Target, an Immunity protein 63 domain-containing protein from Alphaproteobacteria: MTESEQPTKADLDRSARALLAFLERNLHERLFDYPFGSSYPKNSCESVSLIHTYLLEEKYRLGNVRIIKGTNRRHEHHLWVMADDLIYDLTAHQFPSREPVIGALADKFLLDEYPDWSFETNRDFVDRDEVIALYRAGVIPF

Starting nanobody binder, numbered sequentially along the chain: QVQLVESGGGLVQAGGSLRLSCAASGSLFDYYFMGWYRQAPGKQRELVAAITNKGSTDYADSVKGRFTLSRDNAKNTVYLQMNSLKPEDTAVYYCNVQFTGSYWGQGTQVTVSS

Predicted structure:
């Protein structure tokens, strides 16, 4: 079965907003118990980045999704997603006065506060099969 | 704003090698997240390789083991070493920088003949 055509930025942004709404709703409804989900958006940047990545790869068959691990001067980490040159950070609002980042070409806060970037390639923290099963069952909208 | 100058494209026979260069303007090159993308006729642009400001690299599965991306901060330049080239690698290759915005080069043609 062929998946959808190559997505536009608008498609990716709409999917990101759907996931964002689910992550916030899941705090009360507890439909998906993922690592640090009960403290979302705090402490959950790795979990959320993995969930978002799995959904992008499943729905859109993208080969260009990357998770960035940014490190600050105190050696603290923050993780977010890039699809091509678009930045998605659905846990950005853990920081004061920040809103979730949806499809931005640049983000000054991430560059300034977490300037040491590396690729995060370890995906053990969240089970891909569980995310995909919940997506296919209609529990996680995307 | 960041300006990018790409070079090193050309015509090469299958099995051959090319090295692409992308020189970037600006005094803050050490902070640039850089990548190479390619677009073949009639196909969507795809990521080939990316390198973070700290030198961490990632590659598309189709080029792993054959392509190597590196950066030379003294020359404000990234290099894509392309070995064992295949006709399927034929495309226009674009350099990209992510910094205070997203900036693209003009593209350089790579043609791999059988």
């Amino acid at each position: 079965m062929t998946e959808s055509e190559q997505p536009t930025k608008a498609d990716l942004d709409r999917s990101a907003r759907a996931l964002l709404a689910f992550l916030e709703r899941n705090l009360h409804e507890r439909l998906f118990d993922y690592p640090f989900g009960s403290s979302y958006p705090k402490n959950s940047c790795e979990s959320v980045s993995l969930i978002h990545t799995y959904l992008l790869e499943e729905k859109y068959r993208l080969g260009n999704v990357r998770i960035i691990k940014g490190t600050n001067r105190r050696h603290e980490h923050h993780l977010w997603v890039m699809a091509d040159d678009l930045i998605y950070d659905l846990t950005a609002h853990q920081f004061p006065s920040r809103e979730p980042v949806i499809g931005a070409l640049a983000d000054k806060f991430l560059l300034d506060e977490y300037p040491d970037w590396s690729f995060e390639t370890n995906r053990d923290f969240v089970d891909r099969d569980e995310v995909i099963a919940l997506y296919r069952a209609g529990v996680i909208p995307f | 704003q960041v300006q990018l100058v790409e070079s090193g494209g050309g015509l090469v026979q299958a099995g051959g090698s090319l090295r692409l260069s992308c020189a970037a303007s600006g005094s803050l090159f050490d902070y640039y997240f850089m990548g190479w993308y390619r677009q073949a006729p009639g196909k969507q642009r795809e990521l080939v390789a990316a390198i973070t400001n700290k030198g961490s690299t990632d590659y598309a599965d189709s080029v792993k083991g054959r392509f190597t991306l590196s950066r030379d901060n003294a020359k404000n330049t990234v290099y894509l070493q392309m070995n064992s080239l295949k006709p399927e690698d034929t495309a226009v290759y674009y350099c990209n920088v992510q910094f205070t915005g997203s900036y693209w080069g003009q593209g350089t043609q790579v043609t791999v003949s059988s």

All structures and outcomes here were computed, and none was measured.

## Round 1: Thr52Arg

The Thr52Arg variant was examined for binding, and the prediction was a large loss relative to the starting design. In the binder's CDR2, Thr52 had hydrogen-bonded to the backbone of target Trp117 and rested against the strand from Trp117 to Phe119. With arginine, no reliable pose emerged, possibly because so long a side chain could not fit that close to the strand.

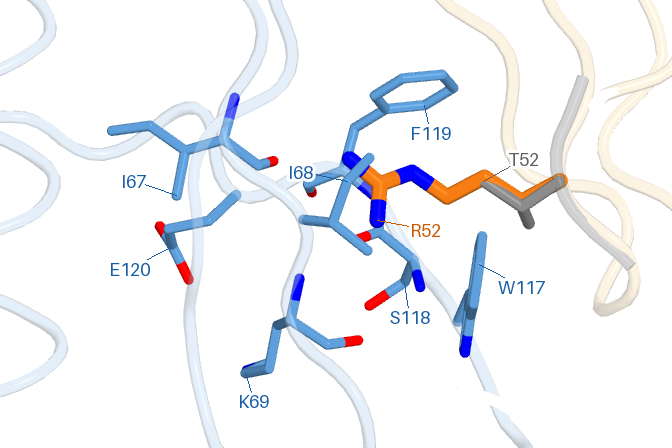
Thr52Arg overlaid on the earlier pose, with the old side chain gray, the new one orange, and target residues, including Trp117, Ser118 and Phe119, blue. Throughout, dashed lines are the polar contacts of just the one model drawn; the text goes by what most predictions agree on, which may be fewer bonds.

## Round 2: Asn96Tyr

Asn96Tyr was predicted to impair binding. Asn96, in CDR3, had only grazed target Asp85, and the variant could not be placed with confidence. That faint original contact did not explain the loss.

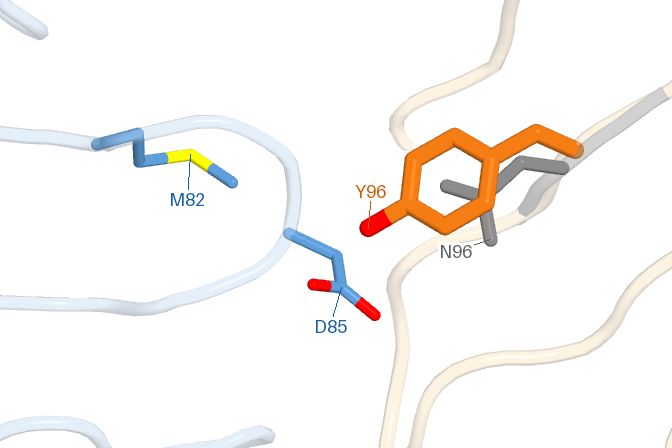
Asn96Tyr near target Met82 and Asp85.

## Round 3: Phe33Tyr + Ala50Tyr + Thr52Ser

Changed by Phe33Tyr + Ala50Tyr + Thr52Ser, the binder was expected to bind far less strongly. Phe33 in CDR1 had covered a hydrophobic target patch of Ile68, Met82, Trp117 and Phe119, while Ala50 and Thr52 in CDR2 also met target Phe119. The variant's pose was uncertain. A buried hydroxyl at 33, crowding at 50 or the missing methyl at 52 could each have contributed.

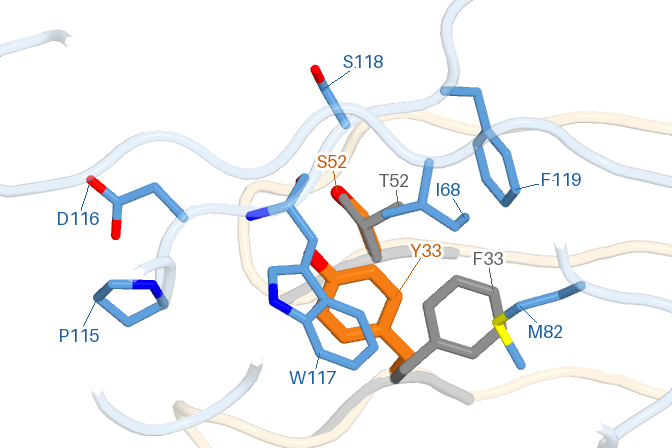
Phe33Tyr and Thr52Ser overlaid on the earlier pose, beside target Ile68, Met82, Trp117 and Phe119.

## Round 4: Phe33Trp + Thr52Gln + Gln98His

When Phe33Trp + Thr52Gln + Gln98His was modeled, the complex was greatly destabilized. Gln98 in CDR3 had touched target Met82 and hydrogen-bonded to the backbones of target Asp85 and Leu105. The other two changes enlarged residues facing the hydrophobic patch and the strand. Crowding was plausible, but no dependable pose emerged and no single change could be blamed.

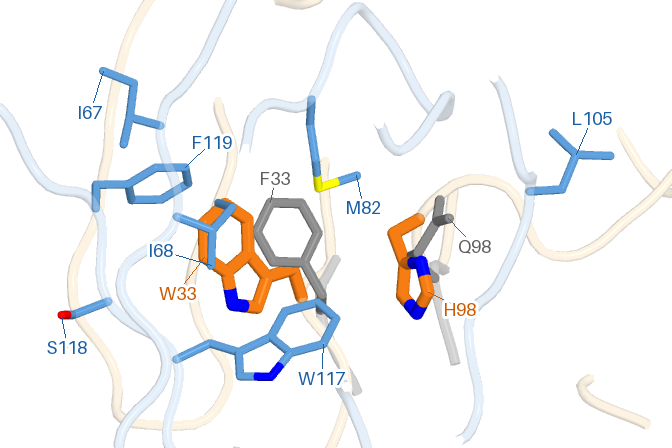
Phe33Trp and Gln98His overlaid on the earlier pose, near target Met82, Leu105 and Trp117.

## Round 5: Phe33Ile

The binder bearing Phe33Ile far outperformed the starting design in the prediction and became the current lead. Isoleucine kept the contacts with target Met82, Trp117 and Phe119 but gave up Ile68. Next door, binder Tyr32 gained packing against target Leu111, Pro115 and Trp117.

A smaller hydrophobic side chain may have let CDR1 settle more snugly. This apparently outweighed several losses, including the salt bridge from binder Arg45 to target Asp84.

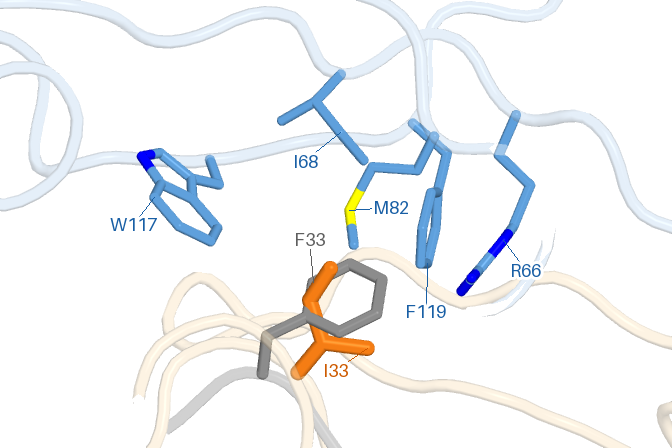
Phe33Ile among target Ile68, Met82, Trp117 and Phe119.

## Round 6: Asp58Trp

The complex with Asp58Trp was predicted to be tighter than with the current lead, and the change was kept. In the lead, CDR2's Asp58 had touched only target Phe119. Tryptophan also reached target Gly63, Asn64 and Arg66, and binder Leu47 regained contact with that arginine. The broad ring probably covered surface that a short acid could not.

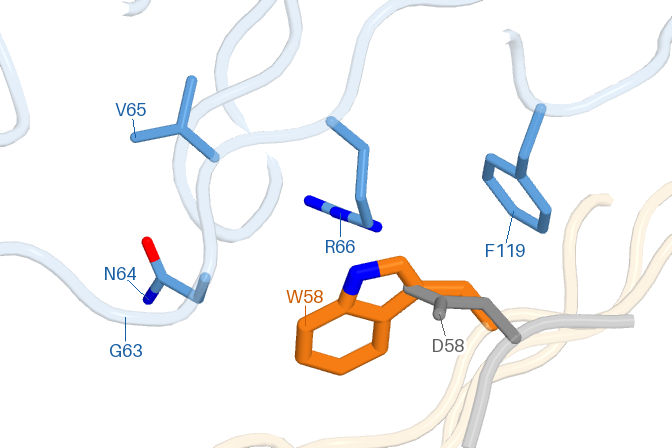
Asp58Trp beside target Gly63, Asn64, Arg66 and Phe119.

## Round 7: Thr100Tyr

For Thr100Tyr, the computed result was a large loss of binding relative to the current lead. Thr100 in CDR3 had brushed target Leu105, Ala106 and Leu111. Tyrosine found no lasting partner, the binder shifted, and its Trp58, Gln98 and Phe99 each lost a contact. The ring seemed poorly accommodated in this background.

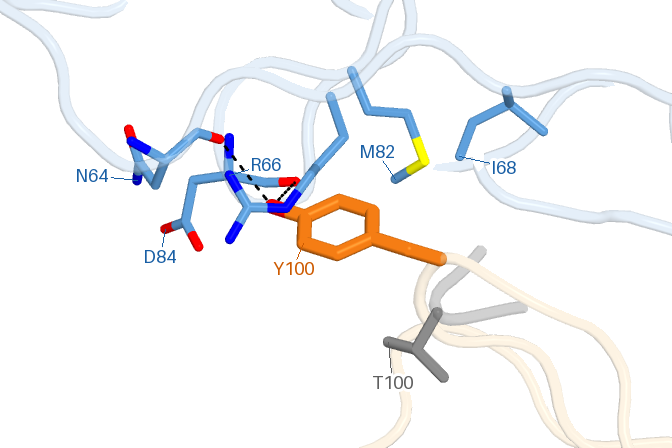
Thr100Tyr, with the earlier binder overlaid on the new pose and target Asn64, Arg66, Ile68, Met82 and Asp84 drawn.

## Round 8: Thr52Met + Ser56Ile + Phe99Thr

Thr52Met + Ser56Ile + Phe99Thr brought a severe predicted impairment. In CDR2, positions 52 and 56 lost their hydrogen bonds to the backbones of target Trp117 and Phe119. In CDR3, Phe99 had nestled among target Trp80, Met82, Ile87, Leu110, Leu111 and Trp117, whereas threonine only skimmed Leu111. The pose moved, perhaps because polar and hydrophobic anchors went together.

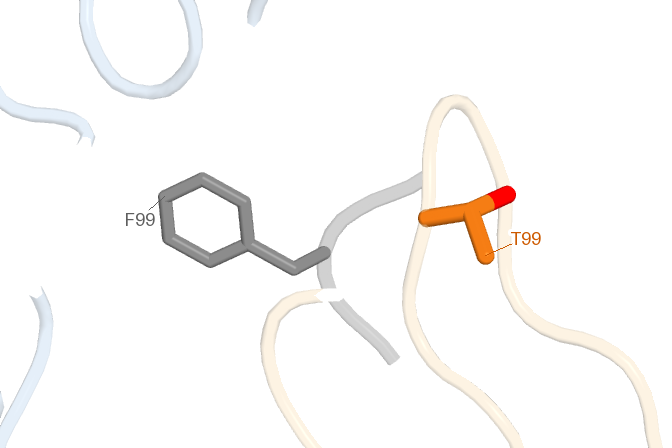
Phe99Thr, with the earlier binder overlaid on the new pose and no target residue close enough to draw.

## Round 9: Thr57Ile

With Thr57Ile, the binder was expected to hold the target much less strongly. Thr57 in CDR2 had scarcely met target Phe119, and isoleucine made no consistent contact. The pose shifted, separating binder Leu47 from target Asn64 and binder Trp58 from target Gly63. The residue's own contacts did not explain so large an effect.

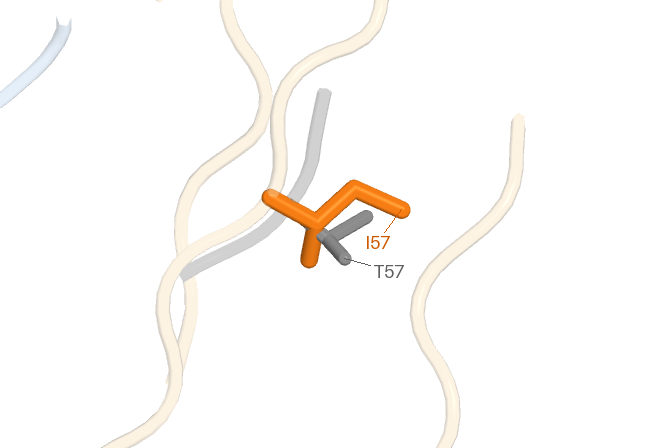
Thr57Ile, with the earlier binder overlaid on the new pose and no target residue within drawing distance.

## Round 10: Phe99Gln

Modeling Phe99Gln left the complex strongly destabilized. A polar amide replaced the CDR3 ring that had sat among target Met82, Ile87, Leu111 and their hydrophobic neighbors, and no trustworthy pose remained. This single change suggested that the current lead depended on nonpolar packing there.

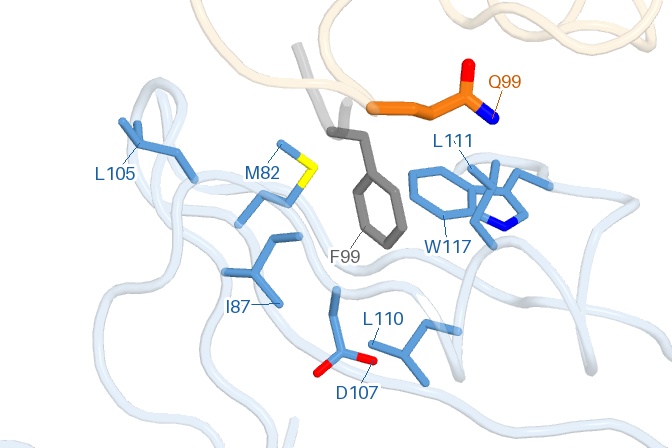
Phe99Gln near target Met82, Ile87, Leu110, Leu111 and Trp117.

## Round 11: Gly101Asn

The binder bearing Gly101Asn underperformed the current lead in the prediction. Gly101 in CDR3 had formed a backbone-to-backbone hydrogen bond with target Leu105. Asparagine only brushed target Leu105 and Ala106, and binder Ser102 lost its packing against target Asp85. Glycine's conformational freedom may have permitted the closer approach.

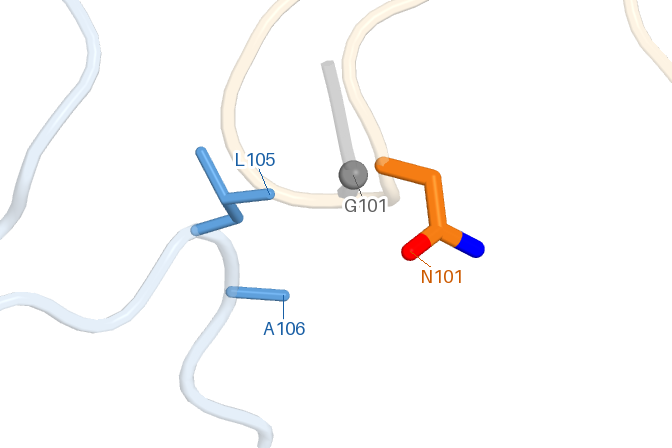
Gly101Asn beside target Leu105 and Ala106.

## Round 12: Tyr32Asn + Thr52Val + Ser56Thr

The complex with Tyr32Asn + Thr52Val + Ser56Thr was predicted to be far looser than with the current lead. In that lead, CDR1's Tyr32 only grazed target Trp117, while binder Thr52 and Ser56 hydrogen-bonded to the target strand. The variant had no reliable pose. Valine's lack of threonine's hydroxyl was a plausible cause, though not an isolated one.

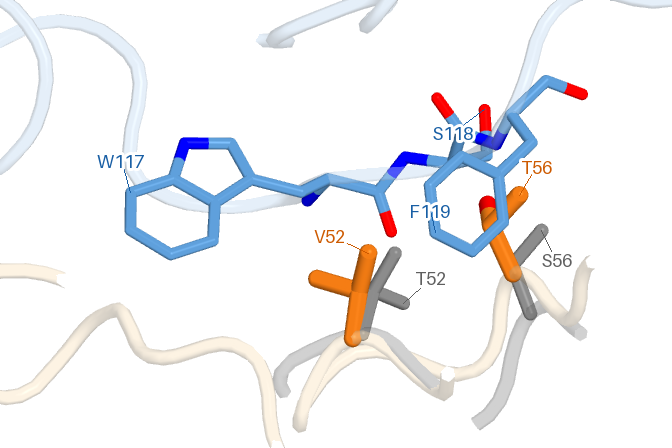
Thr52Val and Ser56Thr overlaid on the earlier pose, along target Trp117, Ser118 and Phe119.

## Round 13: Lys54Gly + Thr57Ile + Thr100Tyr

Binding was examined for Lys54Gly + Thr57Ile + Thr100Tyr, and the predicted gain made this variant the current lead. In CDR2, Lys54 had leaned on target Asp116, whereas glycine made a backbone-to-backbone hydrogen bond with target Trp117. Binder Ile57 hardly touched target Phe119. Binder Tyr100 now lay against target Lys108, Leu111 and Asp112 and hydrogen-bonded to that aspartate. Binder Tyr32 and Gln98 also gained hydrogen bonds to the target backbone.

Thr57Ile and Thr100Tyr had each fared far worse alone. Glycine may have reseated the binder so that tyrosine could reach the target helix, but Lys54Gly was never tried by itself, so the credit belonged to the combination.

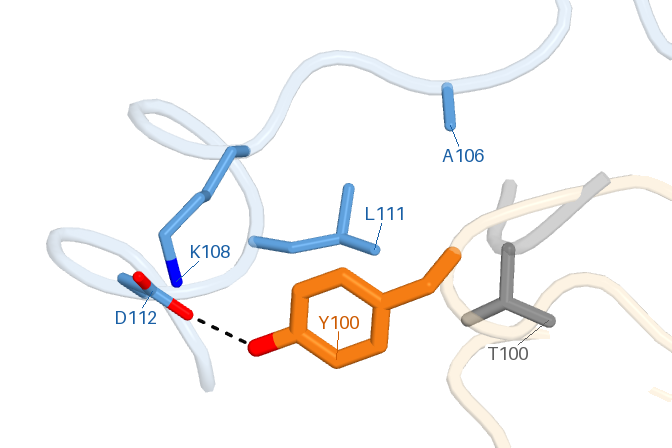
Thr100Tyr beside target Ala106, Lys108, Leu111 and Asp112.

## Round 14: Trp58Asp + Gln98Glu + Tyr100Thr

For Trp58Asp + Gln98Glu + Tyr100Thr, the forecast was a large impairment. The two reversions gave up contacts with target Asn64 and Arg66 and most of those with the helix. At binder position 98, the hydrogen bond to target Leu105 disappeared and a negative charge sat near target Asp85. Repulsion probably compounded the lost packing.

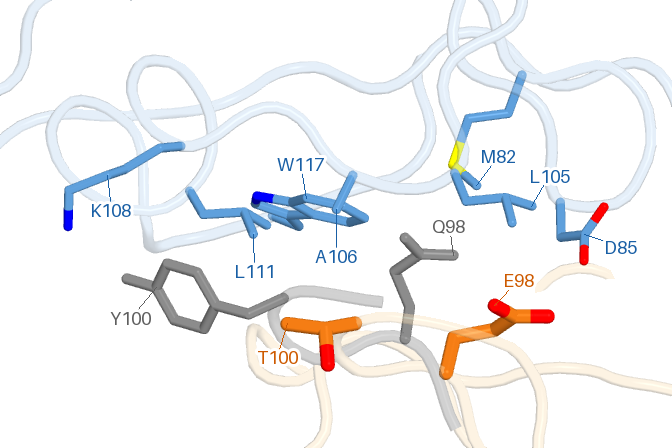
Gln98Glu and Tyr100Thr near target Asp85, Leu105, Lys108 and Leu111.

## Round 15: Tyr32Trp

Changed by Tyr32Trp, the binder was expected to bind less strongly. Tryptophan preserved this CDR1 position's contacts with target Leu111, Pro115 and Trp117, and even added a hydrogen bond to the Pro115 backbone. Binder Ser56, however, lost its packing against target Phe119. The larger ring may have nudged CDR2, though the contacts offered only a partial explanation.

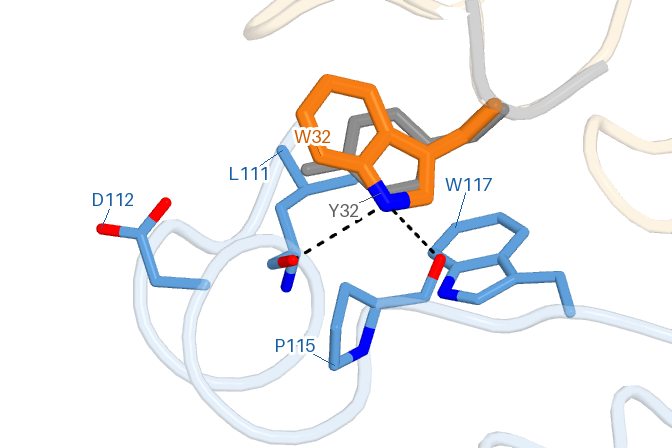
Tyr32Trp among target Leu111, Asp112, Pro115 and Trp117.

## Round 16: Ser56Glu

When Ser56Glu was modeled, the complex was sharply destabilized. Glutamate kept this CDR2 position's contact with target Ser118 and its hydrogen bond to the Phe119 backbone, but no longer packed against Phe119. Binder Tyr32 also lost its hold on target Leu111 and Pro115. The longer, charged side chain may have disturbed how both loops sat.

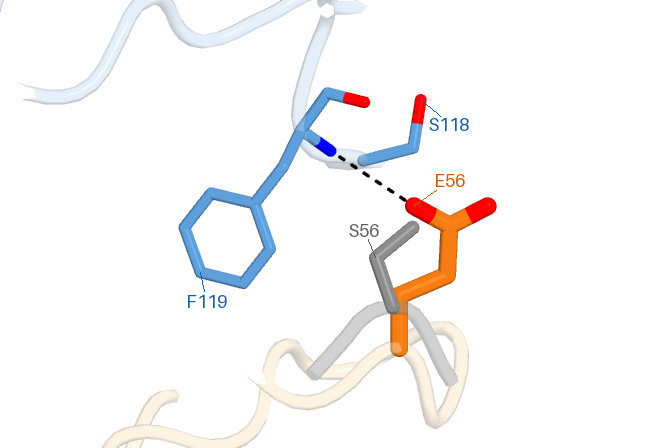
Ser56Glu beside target Ser118 and Phe119.

## The resulting design

The best design came from round 13 and carried Phe33Ile + Lys54Gly + Thr57Ile + Asp58Trp + Thr100Tyr. It was predicted to bind far better than the start, with a confidently modeled interface.

Final sequence: QVQLVESGGGLVQAGGSLRLSCAASGSLFDYYIMGWYRQAPGKQRELVAAITNGGSIWYADSVKGRFTLSRDNAKNTVYLQMNSLKPEDTAVYYCNVQFYGSYWGQGTQVTVSS

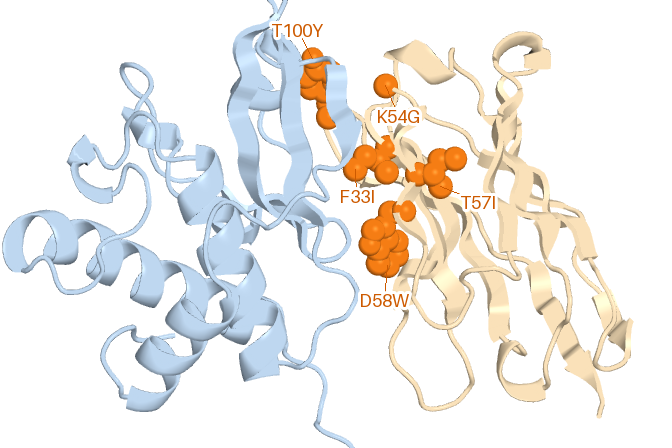
The whole final complex, with the target pale blue, the binder pale orange and the side chains that differ from the start as orange spheres.

## What the predictions favored

Along the target strand from Asp116 to Phe119, the predictions favored compact CDR2 residues that hydrogen-bonded to its backbone: Thr52, Asn53, Gly54 and Ser56. Every variant replacing binder Thr52 or Ser56 fared far worse, although most carried other changes too.

Over target Met82, Trp117 and Phe119, they favored a moderately sized hydrophobic residue, Ile33, with a broad aromatic at binder position 58 reaching target Asn64 and Arg66. The helix around target Leu111 suited binder tyrosines at 32 and 100, the latter only alongside Gly54 and Ile57. Elsewhere in CDR3, they favored keeping neutral Gln98, flexible Gly101 and hydrophobic Phe99, though Phe99 was tested only in an earlier lead and was not among the final design's main contacts.

The predictions argued against long, charged side chains at binder positions 52 and 56, larger rings at 32, tyrosine at 96, a polar residue at 99 and, less certainly, an acid facing target Asp85.